Biochemist: A tyrosine sits amid the helices and loops of this site on segregation and condensation protein B, from Eubacteriales. The target sequence is: MNLDSAMEALLFVSGNPLTLEDLAQALDVSMLEITAAAQHLQQNYETRQSGLRVLIFEDKVQLATRPEYGEVIERWLTPQKRQALSQSAMETLSIIAYRQPITRADVEAIRGVKCEYALSVLQRHNLVMAVGRKDTLGRPVLYGTTDDFLRYFNLRTLEDLPGREELIKAPGETPILEEPPEEEPELA

The starting minibinder, 68 residues long, is: SREEELARIFRRIIRRFRRFEDRRFVEVILRVILRLLMHPKGVKLSEEEFERIVDEAFEDYFRFRRRR

Predicted structure:
């Protein structure tokens, strides 16, 4: 029996990490033998530059795709993601991103139009979610963005949003922009 | 005028943007930022003026960053 090939088959059909102990038991071999087979299989995938690789971590082994194909795979699995959102939905999403936590009414006040449909689309795509309720009469839902939002715009954190710190300023008497002086003169 | 002052603040913010390659994303963000600046000040722009300010900022943003 080819131990490497048997392990590969088990990893493929499982789709999840398997422990070396379970693999050793299933294939009736020692922990030393199964560990060596995992390493040999891993090296084999690297040598032939497969689209797949073998991950060995802790006491587990997993068959996975190589990182350089992540963008191709993402496009394959979610081909309409960027084409599915209308201009209106994207504007609603962006307002929520900048002003979260925020109610639907406040989003509508900023946009000047109703956004019930846009919100439903954004929730269906898991780009926004309810994050609480405002402590006012009626207790309206407060919305915020999800981790999927960050991935959609290829951002690491919300602080990567352009101009965010300039726009977060709380209401008050001071200018809406509170930043150190630039090379340019102050605004008139 | 308040509109001219708003446009100056808007352009100042846009100058500080880091590079973003997605043109649709940039266009949407420019529109949203302008609306967010208008809202607390009670400034109302005609649709024509709003679109003109956004279009000028969009062109300036990509002109500045079109070096390849």
């Amino acid at each position: 029996m080819n131990l490497d090939s048997a392990m590969e088959a088990l990893l493929f059909v499982s789709g999840n990490p398997l422990t070396l102990e379970d693999l050793a038991q299933a294939l009736d071999v020692s922990m030393l033998e199964i560990t060596a087979a995992a390493q040999h299989l891993q090296q084999n995938y690297e040598t032939r530059q497969s689209g797949l690789r073998v991950l060995i971590f802790e006491d587990k082994v997993q068959l996975a795709t190589r990182p350089e194909y992540g963008e191709v795979i993402e496009r394959w699995l979610t081909p309409q993601k960027r084409q599915a959102l209308s201009q209106s939905a994207m504007e609603t999403l962006s307002i929520i991103a900048y002003r979260q936590p925020i109610t639907r009414a406040d989003v509508e006040a900023i946009r000047g139009v109703k956004c019930e449909y846009a919100l439903s689309v954004l929730q269906r795509h898991n780009l926004v979610m309810a994050v609480g309720r405002k402590d006012t009469l009626g207790r309206p839902v407060l919305y915020g963005t999800t981790d999927d939002f960050l991935r959609y715009f290829n951002l690491r954190t919300l602080e990567d949003l352009p101009g965010r710190e300039e726009l977060i300023k709380a209401p008050g008497e001071t200018p809406i922009l509170e930043e150190p002086p630039e090379e340019e003169p102050e605004l008139a | 005028s308040r509109e001219e002052e708003l446009a100056r603040i808007f352009r100042r913010i846009i100058r500080r943007f880091r590079r973003f390659e997605d043109r649709r994303f940039v266009e949407v963000i420019l529109r949203v930022i302008l609306r967010l600046l208008m809202h607390p000040k009670g400034v109302k722009l005609s649709e024509e003026e709003f679109e003109r300010i956004v279009d000028e900022a969009f062109e300036d943003y990509f002109r500045f960053r079109r070096r390849r």

How do they meet?

Structural biologist: That tyrosine is the target's Y98. The binder's helix 2 lies across it and nearby M90, E91 and I110, while helix 1 reaches the target's E166. All structures and outcomes here are computed, so each verdict on binding is a prediction from a modeled interface, not a measurement.

Biochemist: The first round substitutes R16Q and L37V in the binder. What happens?

Structural biologist: The variant ranks lower, so the starting design remains the parent. R16 had a salt bridge to the target's E166, and L37 packed against its L167. Losing the charge or shortening the leucine could matter, but the variant has no reliable pose to interpret.

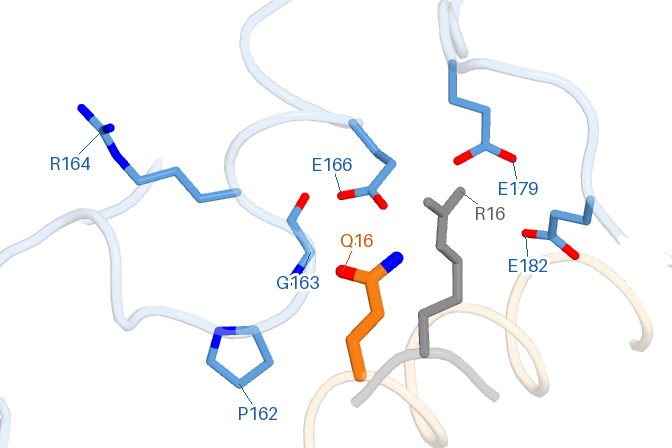
R16Q, overlaid on the parent's pose near E166, with the old side chain gray, the new one orange and target residues blue. Only one of the repeated predictions is pictured each time, with dashes for its possible hydrogen bonds; a bond that most other predictions lack is treated as absent in the text.

Biochemist: What about R16K, F25I and I29L?

Structural biologist: Computed binding goes up, making this the parent. Lysine preserves the E166 salt bridge, and I25 still meets the target's F153. In a shifted pose, L29 trades Y98 and P162 for F153, while the binder's I33 picks up Y98. No single substitution can be credited.

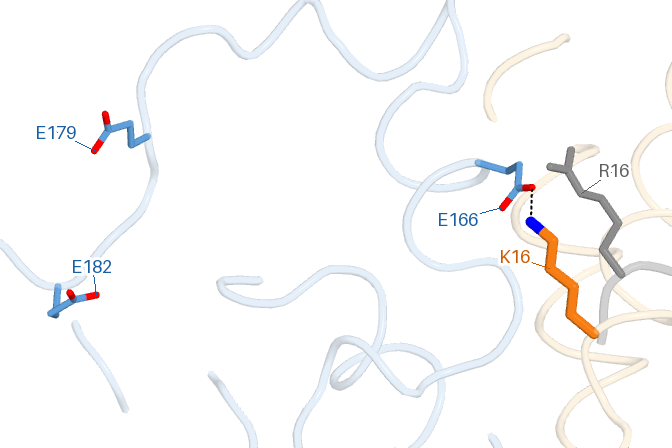
R16K beside the target's E166, E179 and E182.

Biochemist: And R24E, V32A and K41R?

Structural biologist: The ranking holds level, and the parent stays. Position 24 swaps a hydrogen bond to the target's L85 backbone for a salt bridge with its R82. A32 keeps S94 but loses E91, I95 and Y98, and position 41 has no steady partner either way. Gains and losses may cancel.

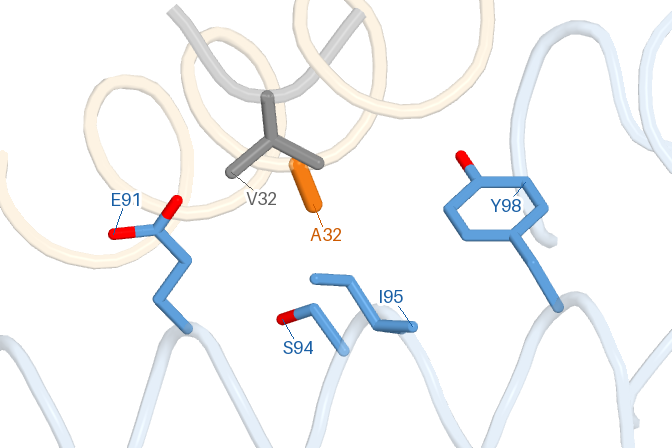
V32A with the target's E91, S94, I95 and Y98.

Biochemist: Next, I13Y, R19A and L36I?

Structural biologist: That is predicted to impair binding, so it is dropped. Y13 keeps L167 but loses G163. In the binder's loop, A19 cannot make arginine's bonds to the target's N154 and D160. I36 retains only Y98, giving up R99, I110 and L167, and K16 loses its salt bridge. The blame cannot be divided.

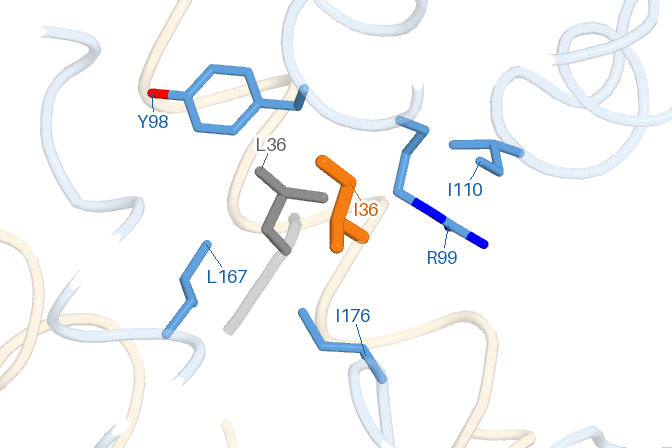
L36I among the target's Y98, R99, I110 and L167.

Biochemist: How do V28L, L37M and H39K fare?

Structural biologist: They are far inferior by the score, and the parent stands. Yet L28 still meets M90 and E91, M37 meets L167, and K39 adds a hydrogen bond to the target's A109 backbone. The binder's V32 loses E91, perhaps through crowding by L28, but the contacts hardly explain so large a fall.

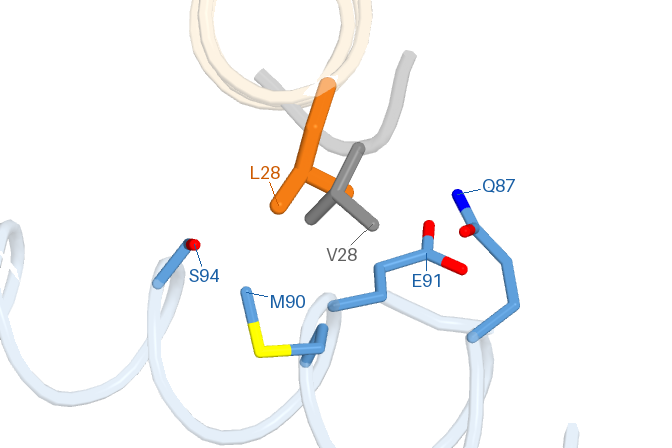
V28L near the target's Q87, M90, E91 and S94.

Biochemist: What do F20D and P40D do?

Structural biologist: The pair ranks higher and becomes the parent. D20 abandons phenylalanine's packing against the target's L155 and P162, while D40 exchanges contact with G172 and E173 for a salt bridge to R99. The binder's R18 also gains a hydrogen bond to the N154 backbone. The new charge pair plausibly helps, as might removing proline from helix 2.

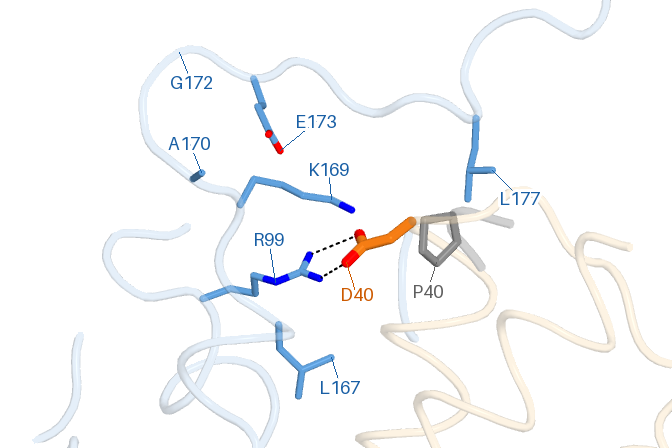
P40D with the target's R99, G172 and E173.

Biochemist: Then V28S, V32A and L36I?

Structural biologist: These are predicted to improve binding, and all carry forward. S28 keeps M90 and hydrogen-bonds to the target's S94, while A32 rests against S94 and I95. This time I36 retains Y98, R99, I110 and L167. The binder's L29 gains Y98, and its R31 gains Q87 and E91. Smaller side chains may let helix 2 settle closer. V32A and L36I appeared earlier without a gain, so context seems to matter.

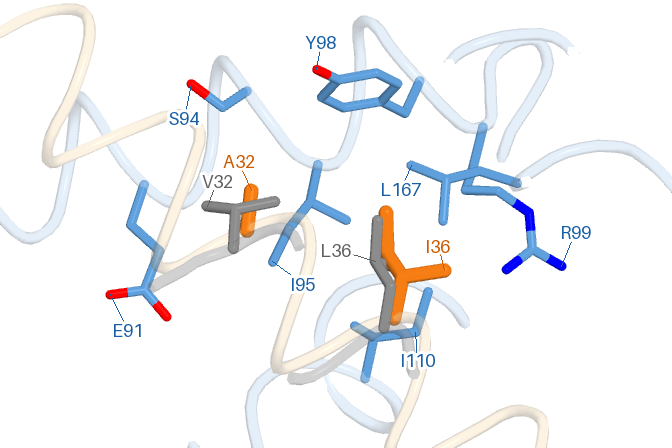
L36I and V32A against the target's S94, I95, Y98 and I110.

Biochemist: What of K16I, S28Q and D40Y?

Structural biologist: Computed binding goes down sharply, and they are discarded. They remove the charges that paired with E166 and R99, and the hydroxyl that bonded to S94. No trustworthy pose emerges, so which loss matters most is unclear.

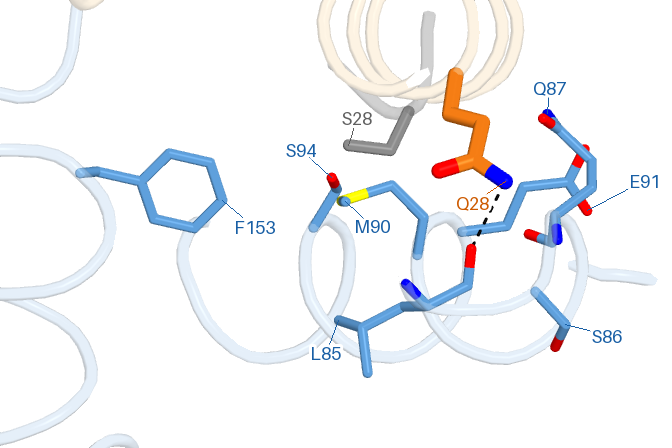
S28Q near the target's M90, E91 and S94.

Biochemist: And F17M with H39Y?

Structural biologist: The score is about unchanged, as is the choice of parent. M17 still lies against the target's P162, and Y39 against A109 and I110. The binder's I13 gains P162 as I36 loses I110. Both replacements seem able to cover the same surfaces.

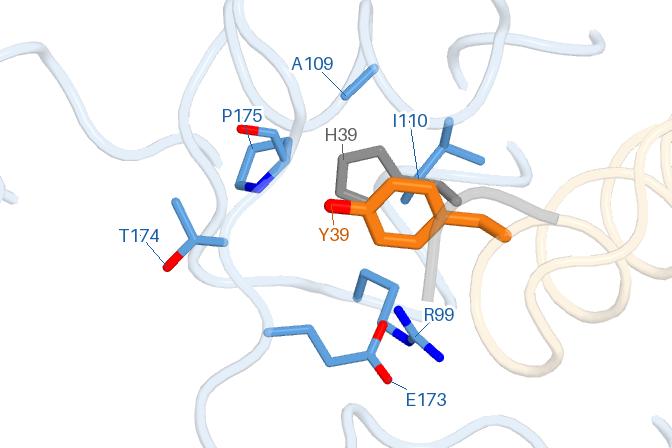
H39Y beside the target's A109 and I110.

Biochemist: How about R12E and L29S?

Structural biologist: They rank about even with the parent, which is retained. E12 forfeits the salt bridge to E166. S29 loses F153 and P162, but its hydroxyl hydrogen-bonds to Y98. The pose shifts, bringing the binder's E21 against P162, so new contacts may offset the losses.

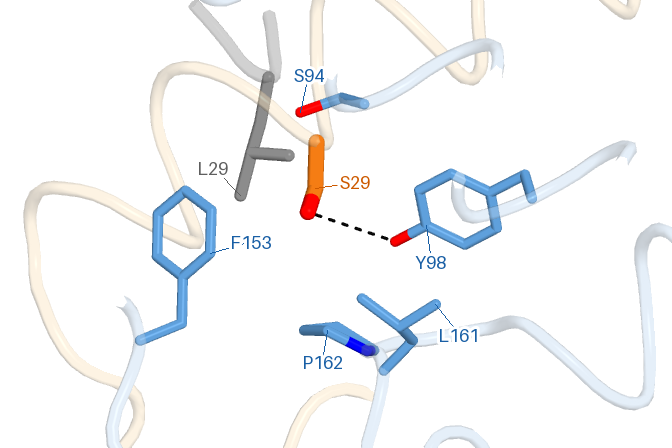
L29S with the target's Y98, F153 and P162.

Biochemist: Suppose R12E comes with E21L and S28D?

Structural biologist: That combination is inferior by the score and is set aside. L21 packs against F153, which glutamate only grazed, but D28 loses the S94 hydrogen bond while meeting Q87 and M90. The pose moves, and both positions 12 and 16 lose their E166 salt bridges. A carboxylate at 28 may sit poorly near the target's E91.

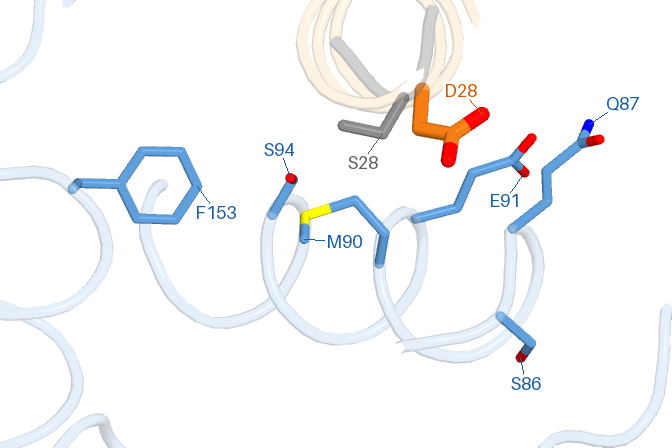
S28D near the target's Q87, M90, E91 and S94.

Biochemist: What follows from S28R and R31Y?

Structural biologist: The variant ranks far lower and is not kept. R28 touches M90 without bonding to S94, and Y31 keeps E91 but loses Q87. As the pose shifts, the binder's R12 loses E166 and its R24 loses L85. Bulk here may displace helix 2.

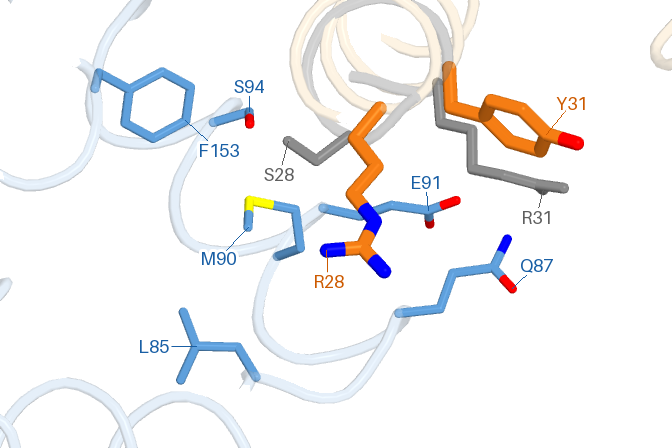
S28R and R31Y with the target's Q87, M90, E91 and S94.

Biochemist: And F17M, R24G and I25A?

Structural biologist: They are predicted to impair binding greatly, so the parent remains. M17 keeps P162, but G24 loses arginine's hydrogen bonds to the R82 and L85 backbones, and A25 only brushes F153. The pose shifts too. Since F17M was tolerated earlier, suspicion falls on the truncations, and glycine may also loosen the helix.

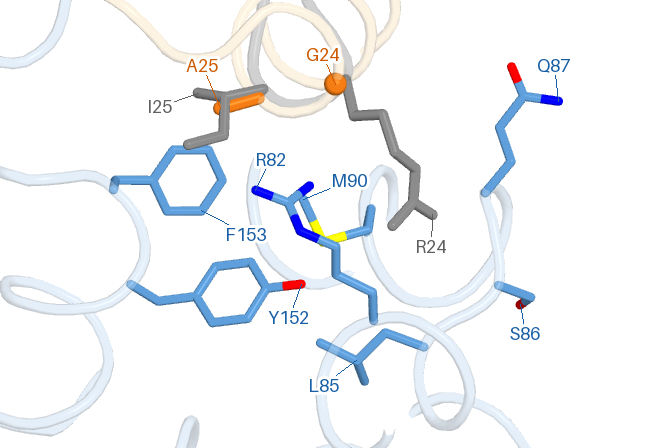
R24G and I25A near the target's R82, L85 and F153.

Biochemist: What about F17L and I33A?

Structural biologist: This pair is superior by the score and gives a new parent. L17 keeps P162, while A33 releases Y98 but still meets L167. On helix 1, I9 gains E166 and K16 gains P162. Less bulk may allow a snugger fit, though neither substitution is tested alone.

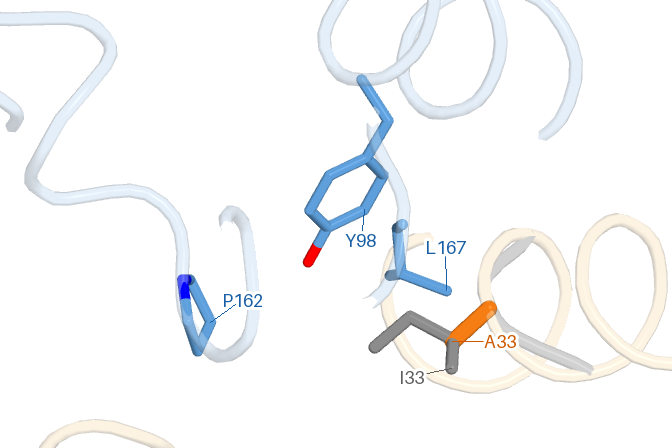
I33A with the target's Y98, P162 and L167.

Biochemist: From there, L17M and H39Y?

Structural biologist: Computed binding stays about the same, and neither is adopted. Both positions keep their partners, P162 for M17 and A109 and I110 for Y39. The binder's I13 loses E166 and its I36 loses I110, at little apparent cost.

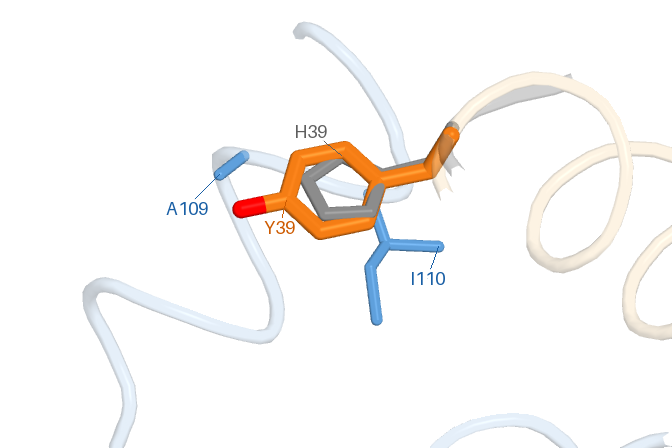
H39Y against the target's A109 and I110.

Biochemist: And L17M with D55N?

Structural biologist: The ranking is essentially unmoved, so the parent holds. M17 again covers P162, and position 55, on helix 3, has no steady target contact with either side chain.

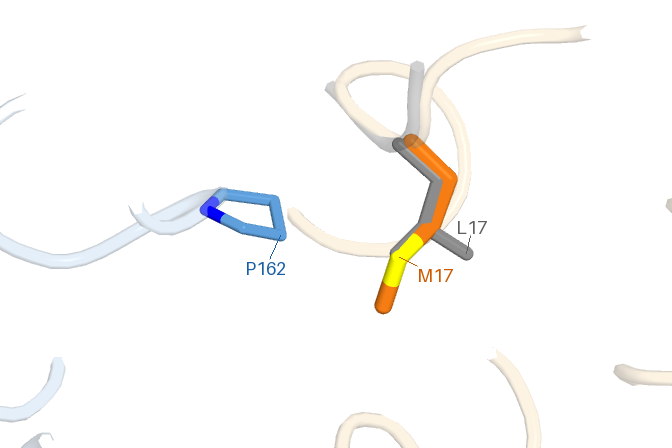
L17M beside the target's P162.

Biochemist: How do I9K and R23E compare?

Structural biologist: They roughly tie with the parent and are not carried forward. K9 adds a salt bridge to its packing against E166, and position 23 has no steady partner before or after. With the binder's R12 already serving E166, another positive charge may add little.

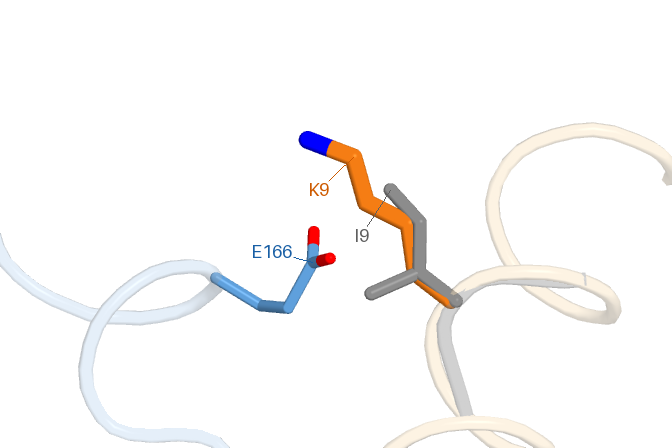
I9K beside the target's E166.

Biochemist: Which design is best overall?

Structural biologist: The parent formed by adding F17L and I33A ranks far higher than the start, with a confidently predicted interface. Its sequence is: SREEELARIFRRIIRKLRRDEDRRIVESLLRAALRILMHDKGVKLSEEEFERIVDEAFEDYFRFRRRR

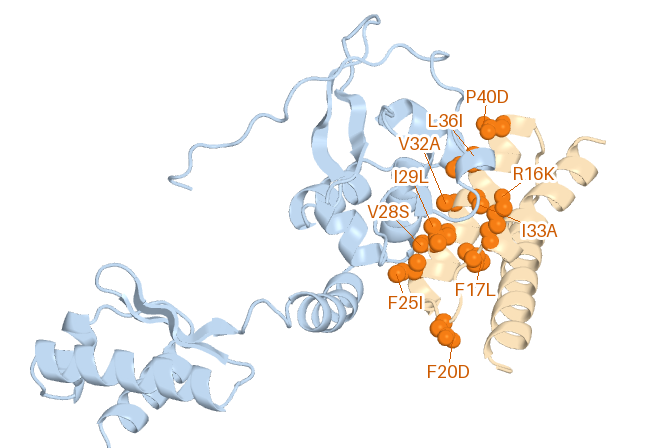
The final complex, with the target pale blue, the binder pale orange and side chains changed from the start as orange spheres.

Biochemist: So what does this target want from a binder?

Structural biologist: The predictions favor a helix 2 with small side chains at 28, 32 and 33: serine bonding to the target's S94, and alanines against I95 and L167. Around them, aliphatic residues at 25, 29, 36 and 37 cover F153, Y98, I110 and L167, although serine is tolerated at 29. Leucine or methionine at 17 suits P162.

They also favor complementary charges: the binder's R12 and K16 toward the target's E166 and E165, R35 toward E91, and D22 and D40 toward R82 and R99, with R24 bonding to the target's backbone.

Avoid large or charged residues at 28, an uncharged residue at 16, and truncating 24 and 25 together. Each appears only in lower-ranking variants, but always alongside other substitutions, so these cautions remain inferences.